# Nanobody variants against PhoP

The target is the alkaline phosphatase synthesis transcriptional regulatory protein PhoP from Nitrososphaeria.

Target sequence: MSLKDANPSSSSSHSIVIVDDEMELASLFKTFLTNVGYDAISFSDPLLALEYFKETPDNHSILITDMRMPGICGIELARKIREENDKIKIFLMTAFDIVDLKNHPDYNAAKIDRLLQKPVRFSELREMINNELKN

Starting nanobody, numbered sequentially: EVQLVESGGGLVQPGRSLTLSCAASGFTSSNVVMTWYRQAPGKQRELVAFINSVSIKYLDSVKGRFTISRDNAKNSIYLQMNSLRPEDTALYYCAAATFADADVFEPARYWGQGTQVTVSS

In silico complex, binder last:
Amino acid sequence: MSLKDANPSSSSSHSIVIVDDEMELASLFKTFLTNVGYDAISFSDPLLALEYFKETPDNHSILITDMRMPGICGIELARKIREENDKIKIFLMTAFDIVDLKNHPDYNAAKIDRLLQKPVRFSELREMINNELKN
Amino acid sequence: EVQLVESGGGLVQPGRSLTLSCAASGFTSSNVVMTWYRQAPGKQRELVAFINSVSIKYLDSVKGRFTISRDNAKNSIYLQMNSLRPEDTALYYCAAATFADADVFEPARYWGQGTQVTVSS
């Protein structure tokens, strides 16, 4: 069963996609967002997430991705998604210094909408999500 | 303080069964993902099974042989291991992921010390 079956016929414009290579954390984030009322889908493999976006480009409003992942990092994932969709809002979660992020060769092309430097309060995260979903 | 204590490991013959237990204490959140990992000598640690409030997942090579379960009253998780094979020999770890603070979106991880499972003739 792939995650691309999680929302096969949705008319919702409020879908959130979570990418975190640590399967437990991806599950934890999805469960939290679902419990507070969001329509969320998660991936622990960023390449599967990228294929999902290519197959369903109009079904999602927000990507939340971790920065460090094996294979393809969050900034590179964001750049690749921007090649297909410049409307999605991209939140990048990081514990690292913003200067190091800006040195990444894909940073400018990734067009990150929000940097989530840990720790982030749940109330602030929900406000950011709600503000982006209103658009 | 979150603590995880594994038990139930041992030496068994191929084809036999073992049940591993993990006693957990000190969590402050009900949103918890519990996982069994294993690590054989000279190999990388691998996820075996995890359980949260909505899902259970297994490593492909153990599907149909291993069952993860949770007893919320005893605050424990279990791994029932049937039809054990020599390649299941490893140190088995219990792990938990949760939010360390009720107000902050920051996961925290906790690890047990491990219990040895050895499958050999």

Every structure here, and every judgment of whether binding rises, falls or holds, is computed rather than measured.

## Asn31Trp

Gain, loss or no change from Asn31Trp? A large predicted loss. The binder's Asn31, in CDR1, rests against target Leu28, and with tryptophan there is no reliable model of the complex. The indole ring may be too bulky here. The start remains the running best.

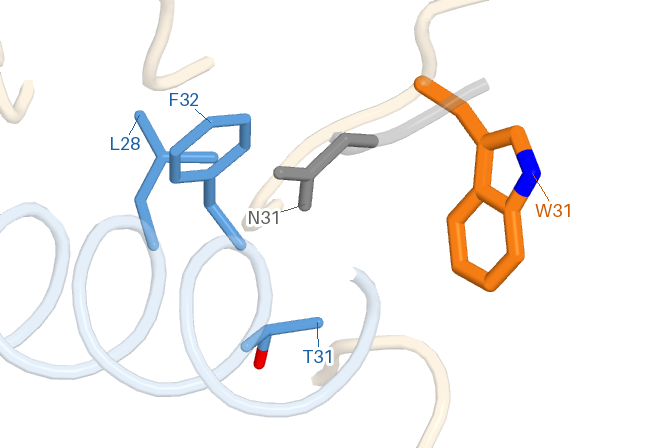
Asn31Trp overlaid on the earlier pose, with the old side chain gray, the new one orange, and target Leu28, Thr31 and Phe32 blue. These views use one predicted model apiece and draw its polar contacts as dashes; the text follows the consensus of the predictions, so the two can differ.

## Val33Gly, Asp101Thr and Pro107His

Is the variant with Val33Gly, Asp101Thr and Pro107His better, worse or the same as the running best? Far worse, by prediction. In CDR1, Val33 touches target Glu24, Ser27 and Leu28; in CDR3, Asp101 grazes target Phe122 and Pro107 meets target Leu25 and Phe29. The variant has no dependable placement, possibly because nonpolar packing is disrupted.

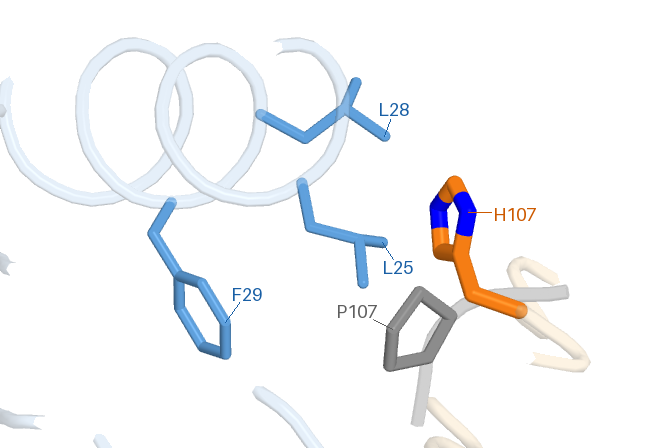
Pro107His beside target Leu25, Leu28 and Phe29.

## Val33Tyr, Phe50Val and Phe105Pro

What do Val33Tyr, Phe50Val and Phe105Pro do to binding? They are predicted to impair it severely, leaving the pose uncertain. Besides enlarging Val33, they remove two rings: CDR2's Phe50, against target Met23 and Ser27, and CDR3's Phe105, among target Phe29, Phe32, Met93, Phe122 and Leu125. Proline, lacking an amide hydrogen, could also disturb Phe105's backbone hydrogen bond to target Val120.

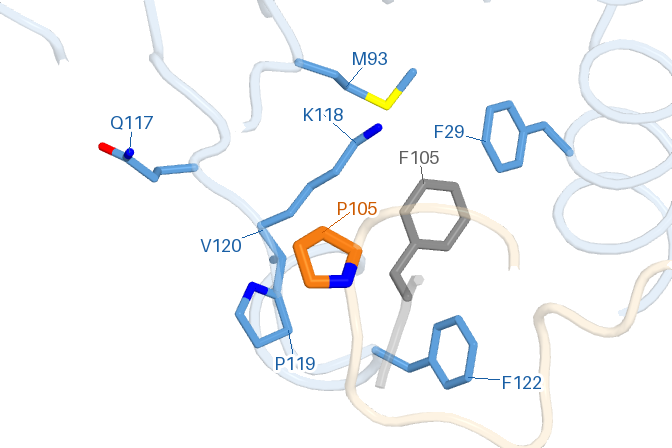
Phe105Pro overlaid on the earlier pose, near target Phe29, Met93, Val120 and Phe122.

## Asp103Phe

Does Asp103Phe help or hurt? It hurts predicted binding badly. Asp103, in CDR3, forms a backbone-to-backbone hydrogen bond with target Phe122, while the variant cannot be placed reliably. Phenylalanine has the same backbone, so this contact does not explain the loss.

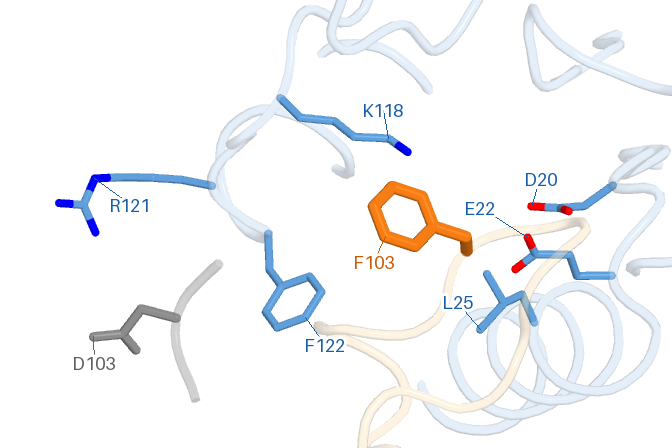
Asp103Phe overlaid on the earlier pose, near target Lys118, Arg121 and Phe122.

## Phe99Tyr

Is Phe99Tyr a gain, a loss or neither? A large computed loss, with no convincing pose. Phe99, in CDR3, nestles among target Leu28, Phe29, Phe32 and Phe122. Tyrosine adds only a hydroxyl, which may lack room or a polar partner in these greasy surroundings.

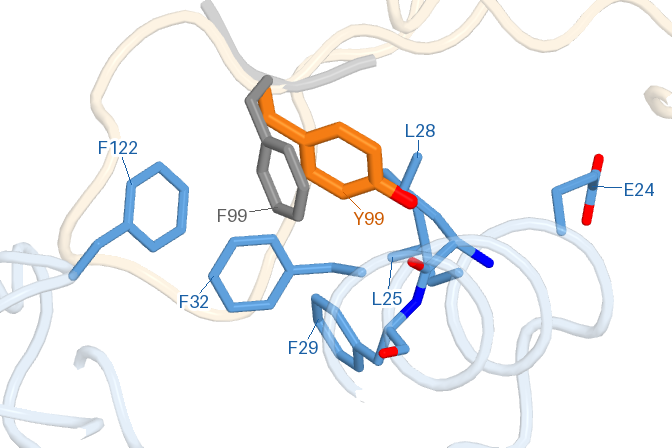
Phe99Tyr overlaid on the earlier pose, among target Leu28, Phe29, Phe32 and Phe122.

## Thr98Leu and Arg109His

With Thr98Leu and Arg109His, is the binder better, worse or the same? Much worse in the prediction, and its position is unresolved. In CDR3, Thr98 only brushes target Leu28, whereas Arg109 makes salt bridges with target Glu22 and Glu24. Histidine, shorter and mostly neutral, probably cannot replace them, though either mutation could be responsible.

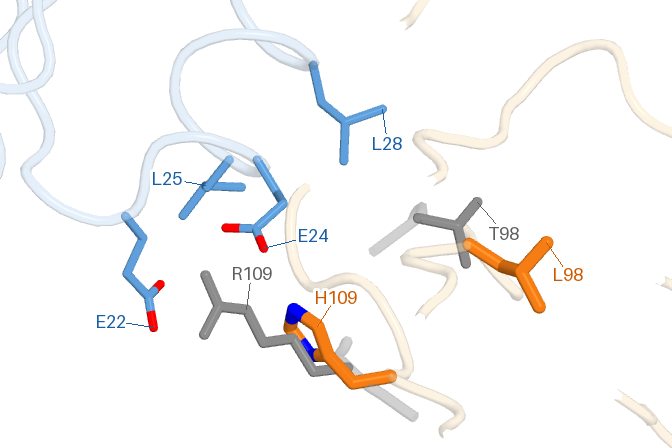
Arg109His and Thr98Leu with target Glu22, Glu24, Leu25 and Leu28.

## Val54Gln

How does Val54Gln affect binding? It enhances predicted binding. Val54, in CDR2, scarcely reaches target Thr31; glutamine lies against it and hydrogen-bonds to both target Thr31 and Thr34. A longer, polar side chain seems to suit these helix hydroxyls. Although the binder's Glu106 eases off target Pro119, this variant becomes the running best.

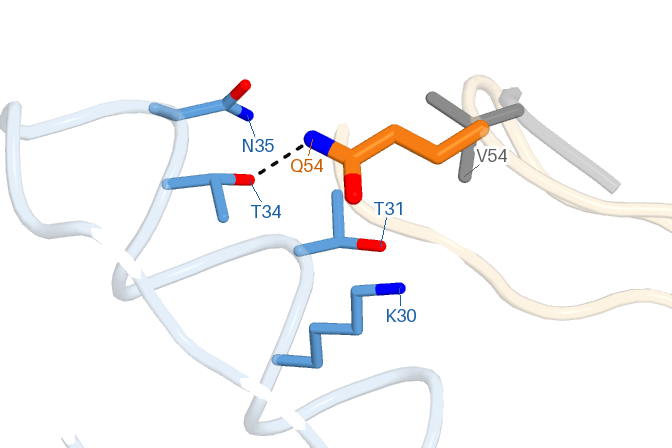
Val54Gln beside target Lys30, Thr31, Thr34 and Asn35.

## Gln54Val and Phe99Pro

Gain, loss or no change from Gln54Val with Phe99Pro? A heavy predicted loss, without a trustworthy complex. Valine cannot make Gln54's hydrogen bonds to target Thr31 and Thr34, and proline takes away the aromatic ring beside target Leu28, Phe29, Phe32 and Phe122. Both may contribute.

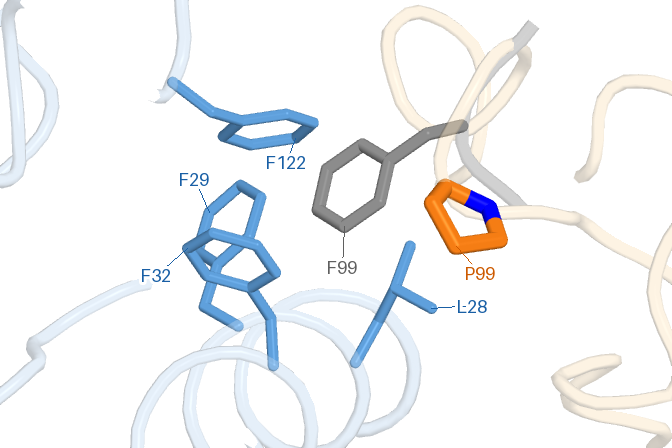
Phe99Pro overlaid on the earlier pose, with target Leu28, Phe29, Phe32 and Phe122.

## Asn52Ser, Phe105Tyr and Glu106Arg

How does the variant with Asn52Ser, Phe105Tyr and Glu106Arg compare with the running best? It is computed to be far worse. CDR2's Asn52 hydrogen-bonds to target Ser27 and Thr31, Phe105 occupies the target's hydrophobic patch around Phe29 and Met93, and Glu106 skims target Pro119. With no reliable pose afterward, the contacts cannot identify the cause.

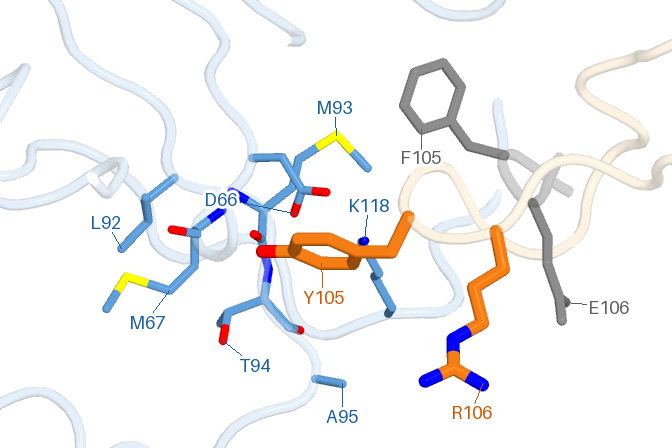
Phe105Tyr and Glu106Arg overlaid on the earlier pose, near target Asp66, Met93 and Lys118.

## Val33Ala, Pro107His and Arg109Gly

What happens to binding with Val33Ala, Pro107His and Arg109Gly? It is expected to fall sharply, and no credible pose emerges. Val33 contacts target Glu24 and Leu28, Pro107 sits against target Leu25 and Phe29, and Arg109 pairs with target Glu22. The variant plausibly gives up both close packing and charge attraction.

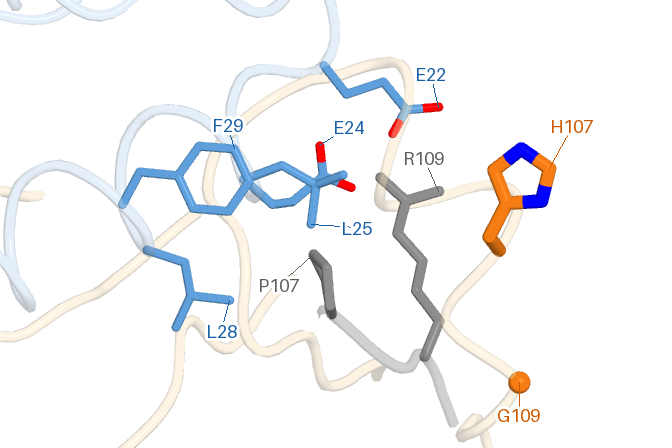
Pro107His and Arg109Gly overlaid on the earlier pose, near target Glu22, Glu24, Leu25 and Phe29.

## Ala97Leu and Ala108Val

Do Ala97Leu and Ala108Val help or hurt? They help modelled binding, and both join Gln54 in the running best. In CDR3, Ala97 hardly reaches target Glu24, Leu25 and Leu28, while leucine presses against them. Position 108 has no lasting target contact either way, so filling space at 97 is the likelier, though unproven, explanation. Meanwhile, binder Asn31 gains hydrogen bonds to target Asn35 and the Phe32 backbone, and binder Asn52 and Gln54 lose theirs to target Thr31.

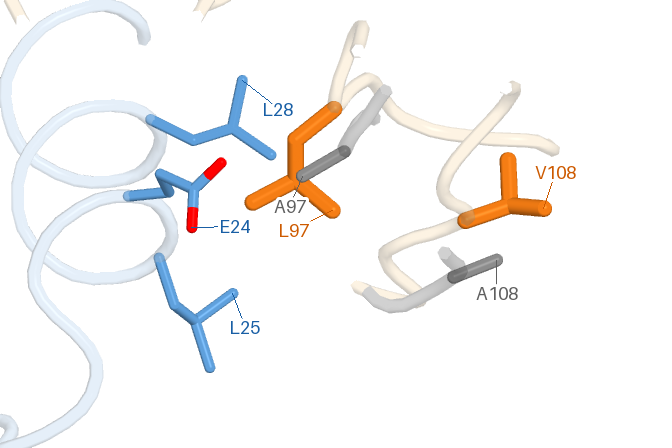
Ala97Leu and Ala108Val with target Glu24, Leu25 and Leu28.

## Phe99Pro

Does Phe99Pro alone bring a gain, a loss or no change? A predicted loss. Phenylalanine reaches target Leu28, Phe32 and Phe122; proline keeps only Leu28. Binder Asn31 also shifts from target Phe32 and Asn35 to Leu28. Proline appears too small to span this patch.

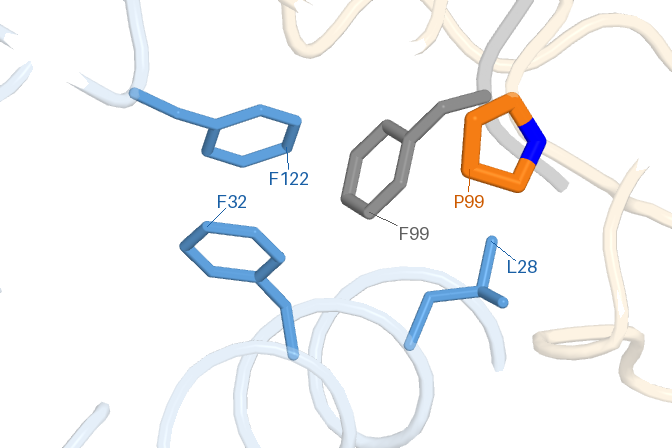
Phe99Pro with target Leu28, Phe32 and Phe122.

## Ser30Lys, Asn31Phe and Phe105Asp

Is the variant with Ser30Lys, Asn31Phe and Phe105Asp better, worse or the same? Worse, as computed. In CDR1, Lys30 hydrogen-bonds to target Asn35, which serine only grazes, and Phe31 lies against target Thr31, Phe32 and Asn35 without asparagine's hydrogen bonds. Asp105 forms a salt bridge with target Arg121, but loses the ring's hydrophobic contacts and the backbone bond to target Val120. That exchange probably costs more than it returns.

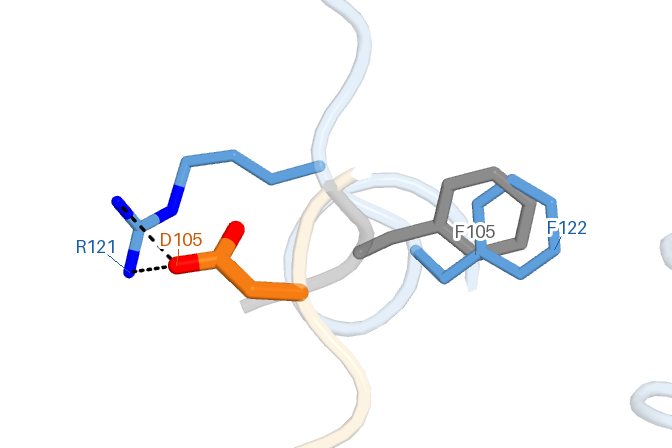
Phe105Asp near target Arg121 and Phe122, with the old binder overlaid on the new pose.

## Asn31Leu, Ala102Val and Phe105Tyr

What do Asn31Leu, Ala102Val and Phe105Tyr do to binding? They are predicted to enhance it, and all enter the running best. Leu31 gives up hydrogen bonds and settles against target Leu28, Thr31 and Phe32, a largely nonpolar surface. Position 102, in CDR3, still just brushes target Phe122. Tyr105 preserves phenylalanine's packing and backbone bond, so tyrosine is tolerated in this combination. Binder Asn52 and Gln54 also regain contact with target Thr31, and framework Leu47 meets target Glu24. No single mutation can take the credit.

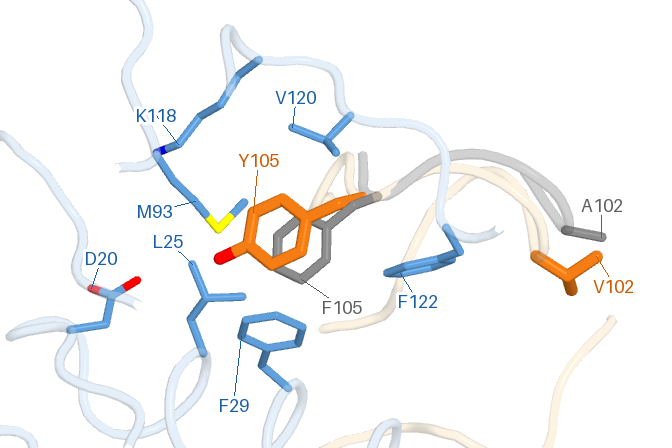
Phe105Tyr and Ala102Val with target Leu25, Phe29, Met93, Val120 and Phe122.

## Phe50His and Gln54Ser

Do Phe50His and Gln54Ser help or hurt? They hurt predicted binding. Phe50 covers target Met23, Glu24 and Ser27, but histidine retains only Met23. Ser54 loses glutamine's hydrogen bonds to target Thr31 and Thr34, and binder Ser55 loses its bond to target Ser27. The smaller side chains seem to loosen CDR2's hold on the helix.

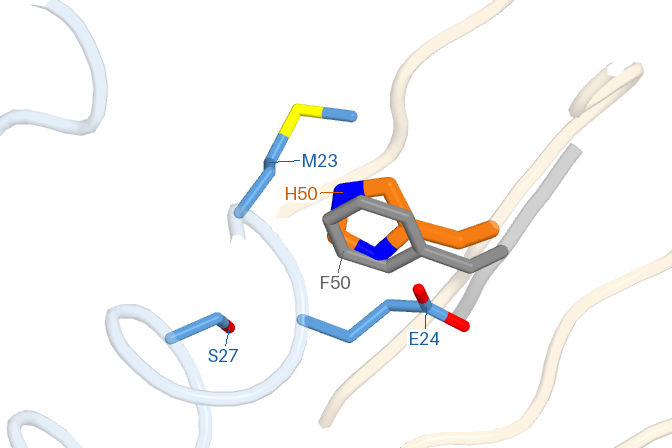
Phe50His beside target Met23, Glu24 and Ser27.

## Asn52Arg, Leu97Val and Asp101Glu

Gain, loss or no change from Asn52Arg, Leu97Val and Asp101Glu? A large predicted loss. Arg52 keeps the hydrogen bond to target Thr31 but not to Ser27, Val97 no longer reaches target Leu28, and Glu101 loses a faint touch on target Phe122. Binder Gln54 also loses its bond to target Thr34. A new salt bridge from binder Asp103 to target Arg121 apparently cannot compensate.

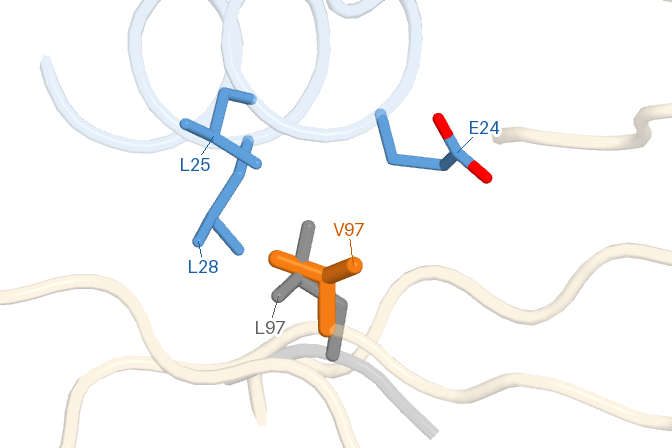
Leu97Val beside target Glu24, Leu25 and Leu28.

## What does this target want from a binder?

The overall best carries Asn31Leu, Val54Gln, Ala97Leu, Ala102Val, Phe105Tyr and Ala108Val, and is predicted to bind far better than the start.

Its sequence: EVQLVESGGGLVQPGRSLTLSCAASGFTSSLVVMTWYRQAPGKQRELVAFINSQSIKYLDSVKGRFTISRDNAKNSIYLQMNSLRPEDTALYYCAALTFADVDVYEPVRYWGQGTQVTVSS

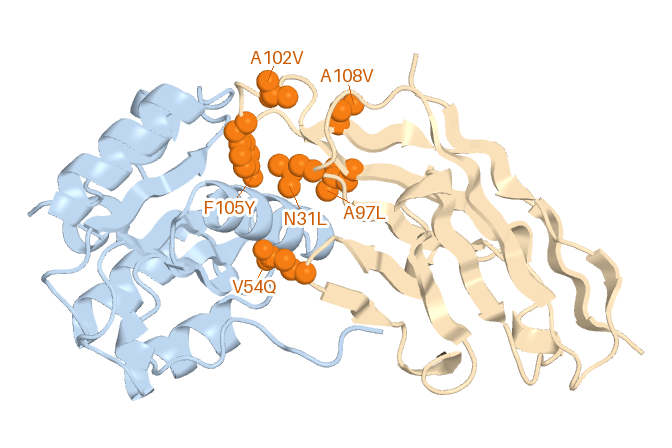
The final complex, with the target pale blue, the binder pale orange and side chains that differ from the start as orange spheres.

The predictions favor hydrophobic coverage of target Leu25, Leu28, Phe29, Phe32, Met93 and Phe122. The binder supplies it with phenylalanine at 99, phenylalanine or tyrosine at 105, leucines at 31 and 97, and compact Val33 and Pro107, while Phe50 covers target Met23. The backbones of binder residues 103 and 105 pair with target Phe122 and Val120.

Around that core, they favor polar groups with enough reach: binder Asn52, Gln54 and Ser55 for target Ser27, Thr31 and Thr34, and binder Thr35, Tyr37 and positively charged Arg109 for target Glu24.

They disfavor tryptophan at binder position 31, tyrosine or proline at 99, and phenylalanine at 103. Less certainly, since these mutations come in groups, they also disfavor shrinking 50, 54 or 97, removing the aromatic ring at 105, and giving up the charge at 109.